# Nanobody Paratope Mutations Against a Thioredoxin Family Protein

## The starting design and how it sits

The target is a thioredoxin family protein from Candidatus Cloacimonadota, and the sequence used here may be just one domain of it. Proteins of this family share a compact fold, and many use cysteines for redox chemistry.

Target sequence: MEEIKVLGSGCTKCKMLFDNAKKAAAMSTKPVSVEYVDDIDKILDFGIMVTPALVINKKVVAAGKVLSAQKILEMLN

The binder is a nanobody of 121 residues. Numbering runs sequentially along each chain shown, not by an antibody scheme.

Starting binder sequence: QVQLVESGGGLVQAGGSLRLSCAASGFTFSDNAMHWYRQAPGKEREWVAAINAIGSGTHYADSVKGRFTISRDNAKNTVYLQMNSLKPEDTAVYYCNVLDYSYSRKSKNYWGQGTQVTVSS

Predicted starting complex, target first:
């Protein structure tokens, strides 16, 4: 199972990235879980100083920007 | 509340065909990918097939490629598994599955009760 985490503080960009991650997961043909993480200690454990951040399978793939659903879907393939 | 109800299982001879259906309710069906899994006695549940939310993409486990076809009808909130050229190894309980993305924190995983498929030699 593929795993997406969106690390965020609840800001507008964070919500946009989370929505884009859910759209990408819905268009994937792999089982993909999606989680929103707002626990500051967990976010810092990833080494992230800027939100939102995108984590795929425990690997930080973007920080401080909102990737499109299509771009995220390409990363799941 | 999310419900998934599988039907169409039964006893069939090797080489035969069955069509499974999964009626879905309690979530926005057209916003979610759908999956089929199966579990043979004494084995772990294994993934079989997936179809994306709009039906434009499908994916299959190697053991069923070319024999099984997943499809969906978003107007009927139903996903199907057409199983052809059945083998005794396909004997299992077949489960419909969704990872529902409508939640504000984490997607939730839902399963149907399953439908028994038995393939005799």
């Amino acid at each position: 199972m593929e795993e997406i985490k969106v690390l965020g503080s609840g800001c507008t960009k964070c919500k946009m990235l989370f929505d884009n991650a859910k759209k990408a997961a819905a268009m994937s043909t792999k089982p993909v879980s999606v989680e929103y993480v707002d626990d500051i200690d967990k976010i810092l454990d990833f080494g992230i100083m800027v939100t939102p951040a995108l984590v795929i399978n425990k690997k930080v793939v973007a920080a401080g920007k909102v990737l499109s659903a299509q771009k995220i879907l390409e990363m799941l393939n | 509340q999310v419900q998934l109800v599988e039907s169409g299982g039964g006893l069939v001879q090797a080489g035969g065909s069955l069509r499974l259906s999964c009626a879905a309710s309690g979530f926005t069906f057209s916003d979610n990918a759908m999956h089929w899994y199966r579990q043979a006695p004494g084995k772990e549940r294994e993934w079989v097939a997936a179809i994306n939310a709009i039906g434009s993409g499908t994916h299959y486990a190697d053991s069923v490629k070319g024999r099984f076809t997943i499809s969906r009808d978003n107007a009927k909130n139903t996903v199907y598994l057409q199983m052809n050229s059945l083998k005794p190894e396909d004997t299992a309980v077949y489960y419909c599955n969704v990872l529902d993305y409508s939640y504000s924190r984490k997607s939730k995983n839902y399963w149907g009760q399953g439908t028994q498929v038995t393939v005799s030699s």

Nothing here has been measured in a lab: the structures are computed, and each effect is called from how a structure prediction model scores the interface.

In the starting model, the nanobody covers a continuous stretch of the target, from the end of a helix (Lys22, Ala25, Ala26, Met27) through a loop (Ser28 to Pro31) into a strand (Val32 to Tyr36). CDR2 sits over the helix end and the loop. There, binder Ala50 rests against target Thr29, the Asn52 side chain hydrogen-bonds to the backbone of Met27, Ala53 pairs backbone to backbone with Ala26, and Ile54 covers Met27. CDR1 adds His35, which lies against Pro31.

CDR3 does the most. Binder Leu99 covers target Pro31 and Val32, and Tyr101 reaches into the helix. Arg105 and Ser107 form backbone-to-backbone hydrogen bonds with the strand residues Tyr36 and Val34. Arg105 also makes a salt bridge with Asp38, and Lys106 lies along Glu35.

## L99S

The first round replaces a CDR3 leucine with serine. In the starting design, Leu99 sets its nonpolar side chain against target Pro31 and Val32.

The L99S variant's predicted affinity probably sinks below that of the starting design, which remains the incumbent. The model no longer commits to a placement for Ser99, so no new contacts can be read. The likely reason is that serine is too small and too polar to replace leucine's nonpolar cover.

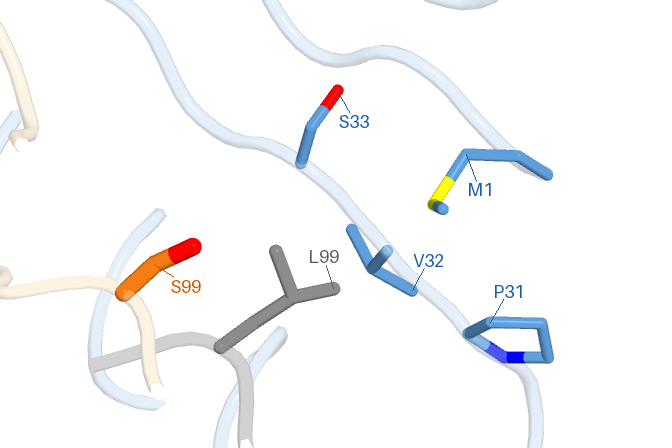
Close-up of L99S, with the old side chain in gray, the new one in orange and target residues Met1, Pro31, Val32 and Ser33 in blue. In every panel, a dashed line is a polar contact in that particular model; the discussion ignores those that don't recur across predictions.

## A53V

This round enlarges a small CDR2 residue. Ala53 lies directly against target Ala26 and shares a backbone-to-backbone hydrogen bond with it.

Binding to the target under A53V is impaired, by the model's estimate, and the incumbent stays. The variant's pose is too uncertain to assign contacts to Val53. Valine is bulkier than alanine and branches close to the backbone, so it may crowd a spot where the two chains run close together.

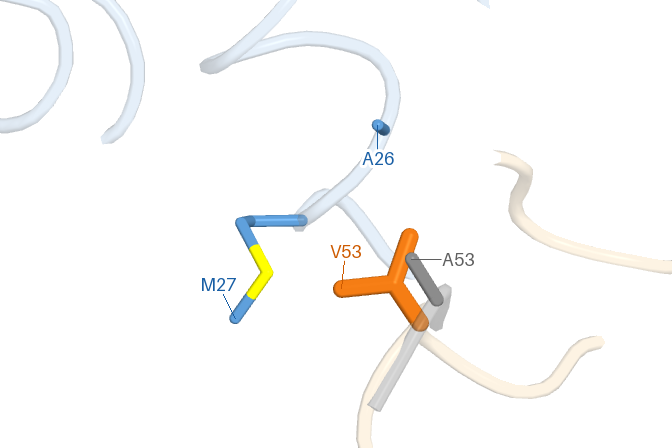
Close-up of A53V, laid onto the earlier design's pose, with target residues Ala26 and Met27.

## D31I

Here a charged CDR1 residue becomes a greasy one. Asp31 sits at the rim of the interface, with only marginal contact to target Ala26.

D31I likely leaves complex formation unaffected, according to the prediction, and the incumbent is kept. Ile31 has the same marginal contact with Ala26. The inference is simple: a side chain this peripheral has little to lose or gain, whether charged or nonpolar.

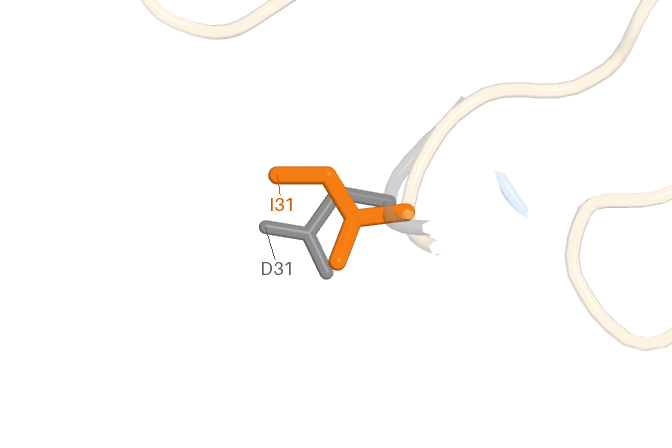
Close-up of D31I, where no target residue is close enough to be drawn.

## Y101F

This mutation removes a single hydroxyl group. Tyr101, in CDR3, lies against target Lys22, Ala25, Ala26 and Val34. Its backbone hydrogen-bonds to Lys22, and its side chain hydrogen-bonds to the backbone of Val32.

Honestly, the Y101F mutant looks like a step backward in the prediction, so the incumbent holds. The modelled pose loses its certainty, and no contacts can be assigned to Phe101. Phenylalanine keeps the aromatic ring but gives up its polar group, which probably matters here.

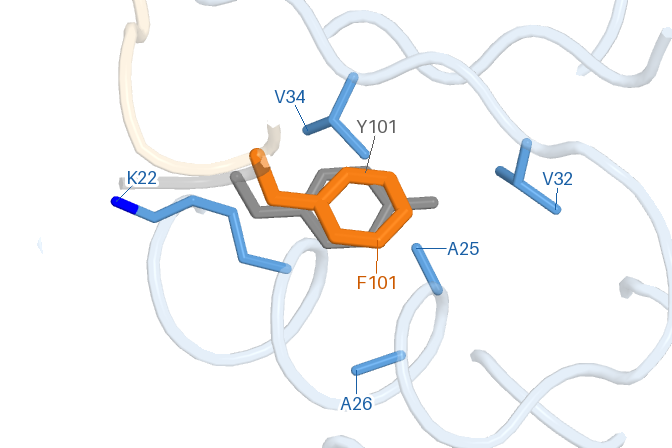
Close-up of Y101F, laid onto the earlier design's pose, with target residues Lys22, Ala25, Ala26, Val32 and Val34.

## I54D

The next round puts a negative charge into CDR2. Ile54 covers the side chain of target Met27 at the end of the helix.

Against the target, I54D makes for a worse binder, as predicted, and the incumbent is unchanged. Asp54 has no reliably modelled position. A charged side chain is a poor partner for a nonpolar methionine, which plausibly accounts for the loss.

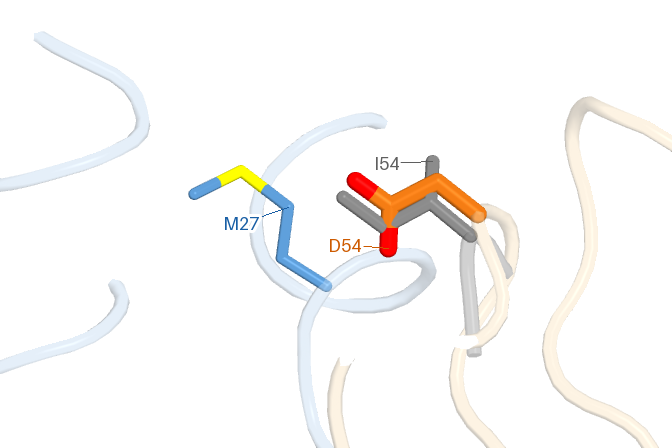
Close-up of I54D, with target residue Met27.

## Y101H

Position 101 comes up again, this time with histidine. The incumbent still carries Tyr101, with its broad contact on Lys22, Ala25, Ala26 and Val34 and its side-chain hydrogen bond to the Val32 backbone.

The Y101H variant's predicted affinity for the target increases, and by a large margin. The mutation is carried forward, and the incumbent now has His101. The backbone hydrogen bond to Lys22 survives, as does contact with Lys22 and Ala25, but contact with Ala26 and Val34 and the Val32 hydrogen bond are gone. Elsewhere, the backbone of binder Tyr103 gains a hydrogen bond to Lys22, and Ser107 now touches Ser33.

The bond to Val32 is therefore not essential. One reading that fits all three residues is that this site favors a ring with polar character, though the contacts alone don't explain so large a gain.

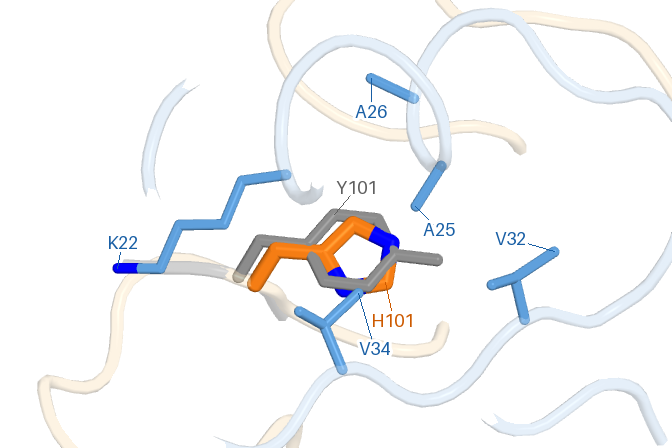
Close-up of Y101H, with target residues Lys22, Ala25, Ala26, Val32 and Val34.

## A50Q

This round swaps a small CDR2 residue for a long polar one. Ala50 nestles against target Thr29 in the loop after the helix.

The A50Q variant's affinity probably sinks well below the incumbent's in the prediction, and the mutation is dropped. Gln50 can't be placed with any assurance. Glutamine is much larger than alanine, and there is probably too little room for it beside the loop.

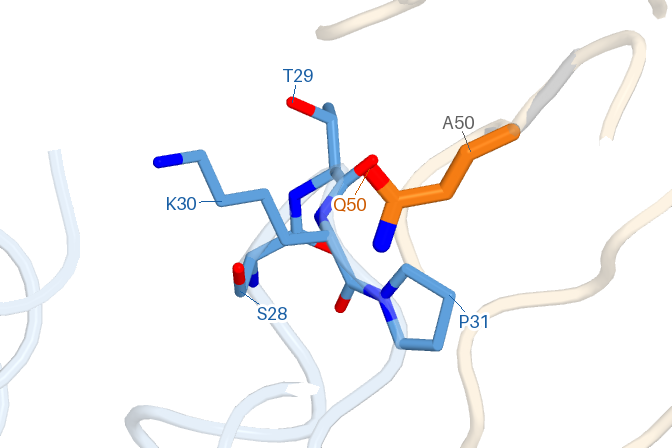
Close-up of A50Q, laid onto the earlier design's pose, with target residues Ser28, Thr29, Lys30 and Pro31.

## S107L

Now a small polar CDR3 residue becomes a large nonpolar one. Ser107 touches target Ser33, pairs with Val34 backbone to backbone, and adds a hydrogen bond from its side chain to the Val34 backbone.

Binding to the target under S107L is severely impaired in the model, and the incumbent stands. The arrangement around Leu107 is left unresolved. Leucine can't make the side-chain hydrogen bond that serine makes, and its bulk may also interfere along the strand.

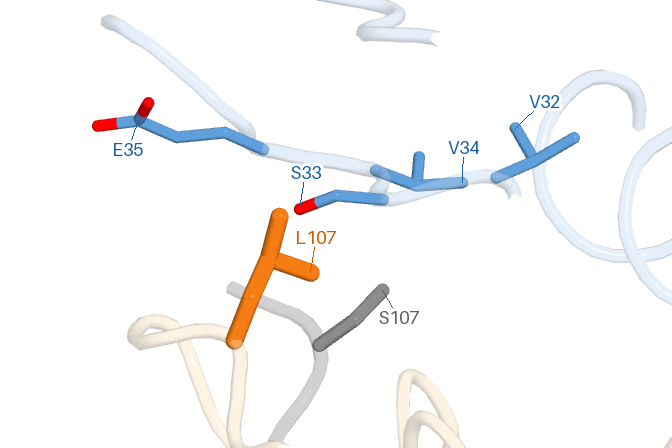
Close-up of S107L, laid onto the earlier design's pose, with target residues Val32, Ser33, Val34 and Glu35.

## A33V

This is a modest enlargement in CDR1. Ala33 has only fringe contact with target Ala25, Ala26 and Ser28.

A33V likely disfavors complex formation, and strongly so by the prediction, leaving the incumbent in place. No trustworthy contacts remain to describe for Val33. Unlike Asp31, this residue seems to sit where added volume is costly, so crowding is the likeliest cause.

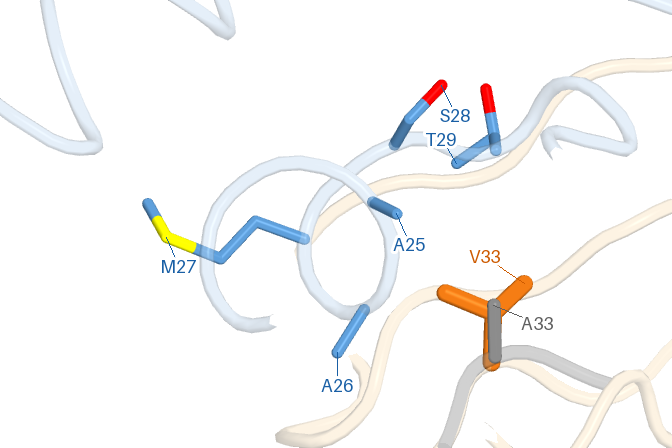
Close-up of A33V, with target residues Ala25, Ala26, Met27, Ser28 and Thr29.

## H59L

In this round a polar ring in CDR2 gives way to an aliphatic side chain. His59 lies against target Thr29, close to where Ala50 also makes contact.

Honestly, the H59L mutant looks like a big step backward in the prediction, and the incumbent keeps His59. Yet Leu59 still rests against Thr29, so the listed contacts don't explain the drop. The loss of histidine's polar, aromatic character may be responsible, but that is a tentative reading.

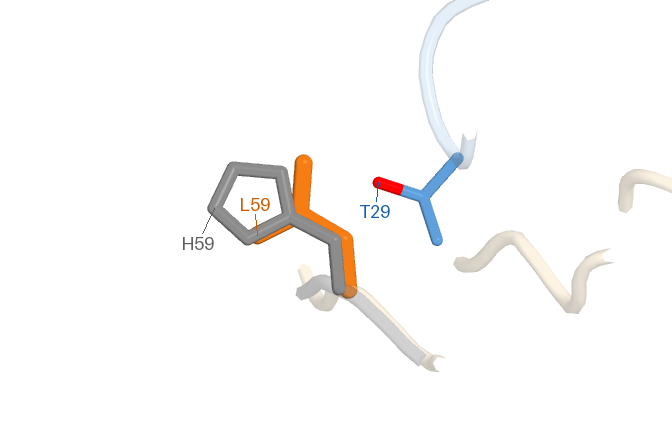
Close-up of H59L, with target residue Thr29.

## A53I

Position 53 is tested again with a still larger side chain. Ala53 keeps its backbone pairing with target Ala26 and its close contact there.

Against the target, A53I makes for a much worse binder, as modelled, and it isn't kept. The pose around Ile53 is again ill-defined. Isoleucine shares valine's branching near the backbone and adds more bulk, so the result agrees with the idea of crowding against Ala26.

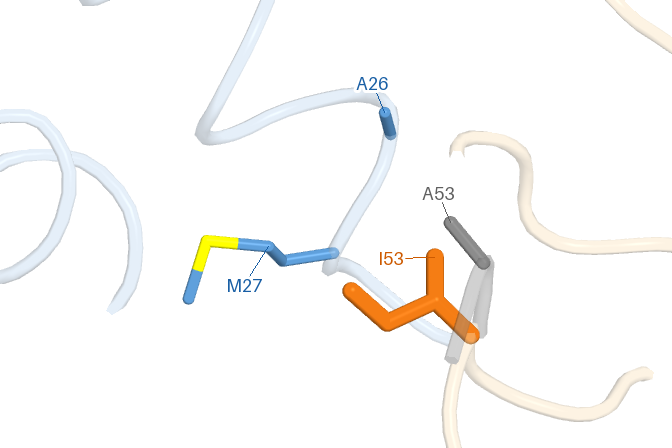
Close-up of A53I, with target residues Ala26 and Met27.

## S104A

This mutation trims a hydroxyl from CDR3. Ser104 sits at the margin, in slight contact with target Phe18 and Tyr36.

The S104A variant's affinity for the target is maintained, on the model's estimate, and the incumbent is retained. Ala104 has the same slight contact with the same two residues. The serine hydroxyl apparently does no important work here.

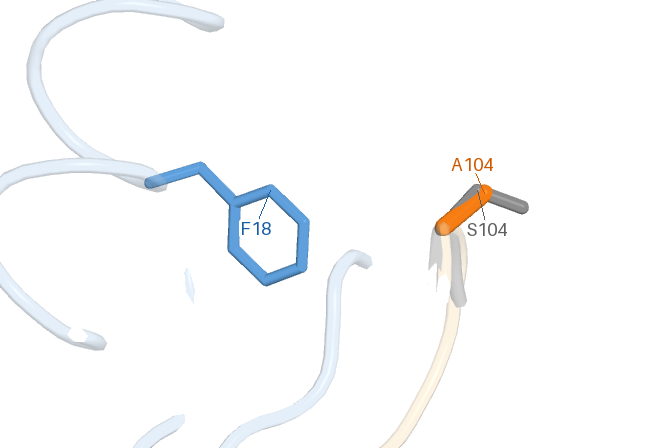
Close-up of S104A, with target residue Phe18.

## L99N

Back at position 99, leucine is exchanged for asparagine. In the incumbent, Leu99 covers target Met1 as well as Pro31 and Val32.

The L99N variant's affinity probably sinks far below the incumbent's in the prediction, so Leu99 remains. Asn99 has no dependable placement. Asparagine is larger than serine but still polar, which suggests that filling space isn't enough and that this nonpolar patch calls for a nonpolar partner.

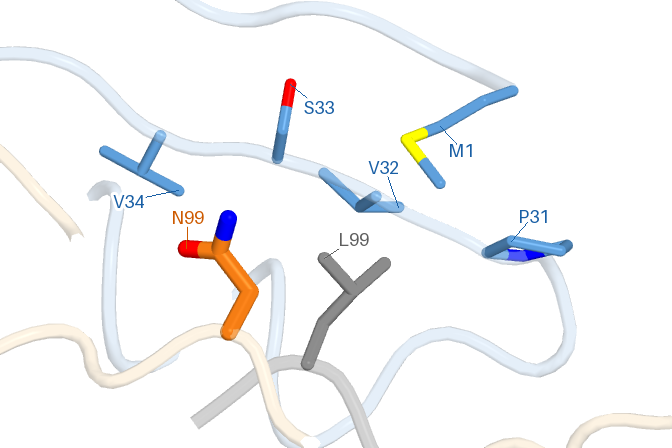
Close-up of L99N, with target residues Met1, Pro31, Val32, Ser33 and Val34.

## L99I

This round stays at position 99 but keeps the side chain nonpolar. Leu99 and its replacement, isoleucine, have the same atoms, branched differently. The contacts at stake are again Met1, Pro31 and Val32 of the target.

Binding to the target under L99I is improved, the model predicts, and the mutation is carried forward, so the incumbent now holds Ile99 and His101. Ile99 touches the same three residues as before. The contact list doesn't explain the gain; the changed branching may simply suit the patch better.

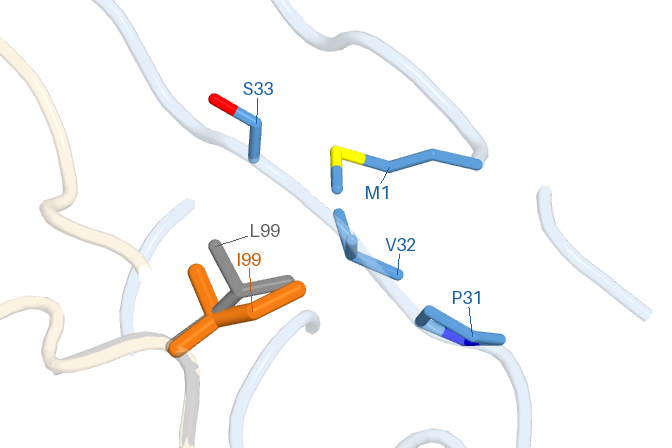
Close-up of L99I, with target residues Met1, Pro31, Val32 and Ser33.

## N32A

Here a polar CDR1 side chain is cut back to alanine. Asn32 has no lasting contact with the target.

N32A likely leaves complex formation unaffected, by the prediction, and the incumbent carries on with Asn32. Ala32 has no lasting target contact either. With nothing touching the target before or after, a neutral result is unsurprising.

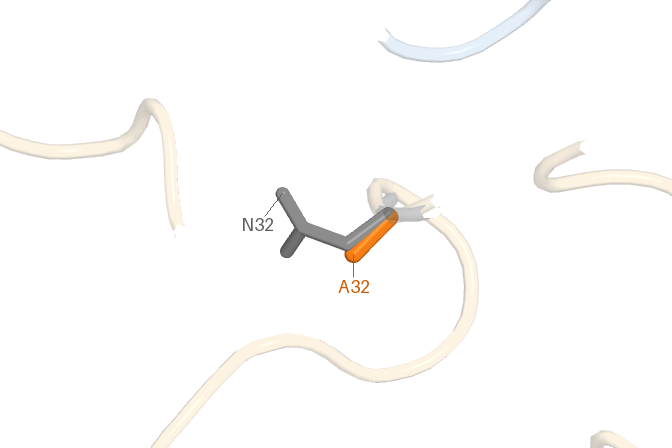
Close-up of N32A, where no target residue is close enough to be drawn.

## A53N

Position 53 now receives a polar residue of intermediate size. Ala53 still pairs with the backbone of target Ala26 and lies against it.

Honestly, the A53N mutant looks like a wash in the prediction, so the incumbent keeps Ala53. Asn53 retains both the backbone pairing and the contact with Ala26, although neighboring Ile54 loses its contact with Met27. Asparagine is smaller than valine or isoleucine, which may be why it is tolerated where they are not.

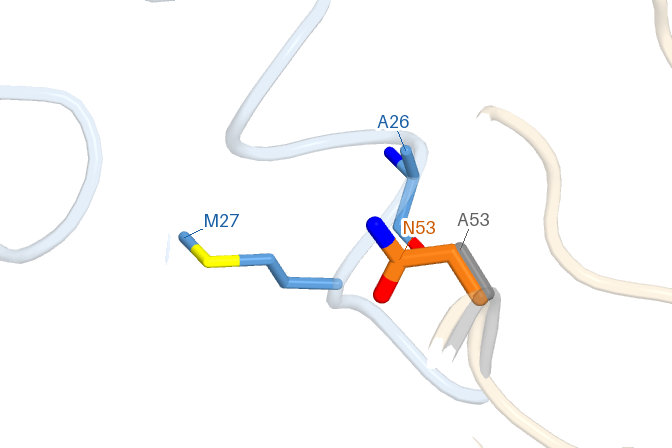
Close-up of A53N, with target residues Ala26 and Met27.

## G57A

This round adds one methyl group in CDR2. Gly57 has only glancing contact with target Thr29.

Against the target, G57A makes for a better binder, as predicted, and it is carried forward alongside Ile99 and His101. Ala57 has the same glancing contact with Thr29, so the interface offers no direct explanation. Alanine is less flexible than glycine, and a steadier loop is one possible reason.

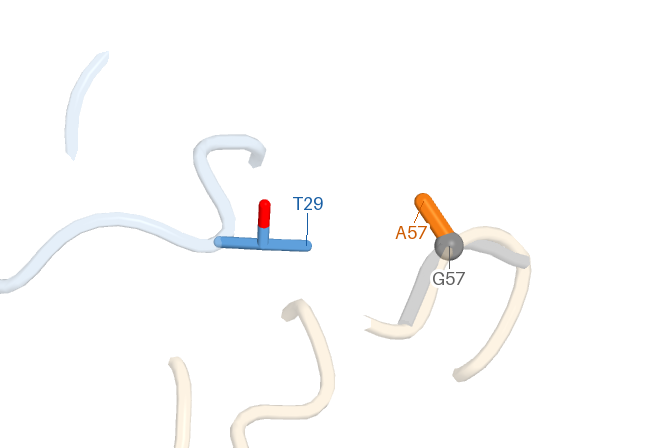
Close-up of G57A, with target residue Thr29.

## I99D

Position 99 is now given a negative charge. Ile99 covers target Met1, Pro31 and Val32.

The I99D variant's predicted affinity for the target decreases sharply, and the incumbent keeps Ile99. Asp99 retains only marginal contact with Met1 and Val32 and loses Pro31. A charged group is a poor match for this nonpolar surface, in line with the losses seen for serine and asparagine.

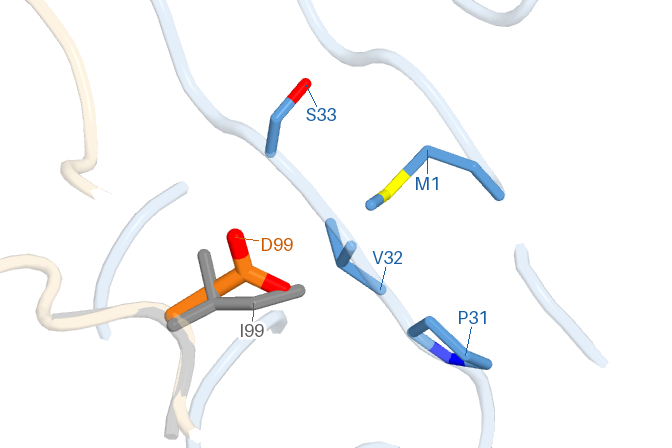
Close-up of I99D, with target residues Met1, Pro31, Val32 and Ser33.

## The best design

The overall best is the starting nanobody with Y101H, L99I and G57A, and it is predicted to be far better than the start. Its modelled interface is confident and keeps the original layout, with CDR2 over the helix end and loop and CDR3 along the strand.

Best binder sequence: QVQLVESGGGLVQAGGSLRLSCAASGFTFSDNAMHWYRQAPGKEREWVAAINAIGSATHYADSVKGRFTISRDNAKNTVYLQMNSLKPEDTAVYYCNVIDHSYSRKSKNYWGQGTQVTVSS

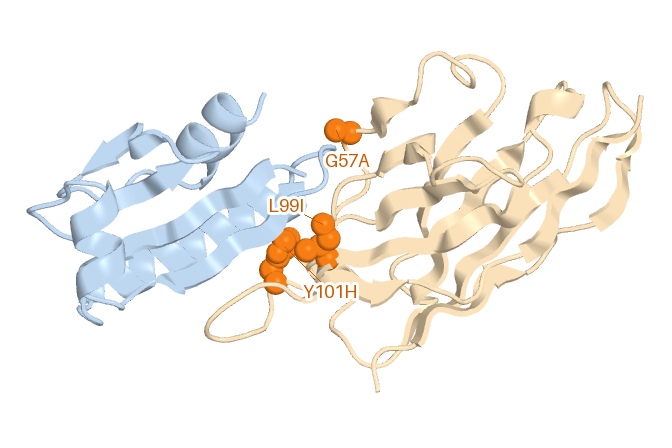
The whole final complex, with the target in pale blue, the binder in pale orange and the side chains that differ from the start as orange spheres.

## What this target wants from a binder

The predictions favor a nonpolar, branched side chain at binder position 99, facing Met1, Pro31 and Val32. Isoleucine is preferred to leucine, while serine, asparagine and aspartate all lose. At position 101, beside Lys22 and Ala25, they favor a polar ring: histidine over tyrosine, and tyrosine over phenylalanine.

Where CDR2 meets Ala26 and Thr29, small residues do best. Position 53 accepts alanine or asparagine but not valine or isoleucine, and position 50 favors alanine over glutamine. Alanine is also preferred to valine at position 33 in CDR1. Position 57 gains from alanine over glycine, for reasons the contacts don't show, and position 59 favors histidine over leucine, equally unexplained.

Near Met27, position 54 favors isoleucine over aspartate. That contact may not be indispensable, since A53N loses it at no predicted cost. Along the strand, serine at position 107 suits Val34 far better than leucine does. Arg105, with its salt bridge to Asp38, and Lys106, beside Glu35, look like sensible charge matches, but neither was varied.

Positions 31, 32 and 104 tolerate the single change tried at each, so they offer little leverage. What to avoid is polarity or charge against the nonpolar patch at position 99, and extra bulk where the two chains run close.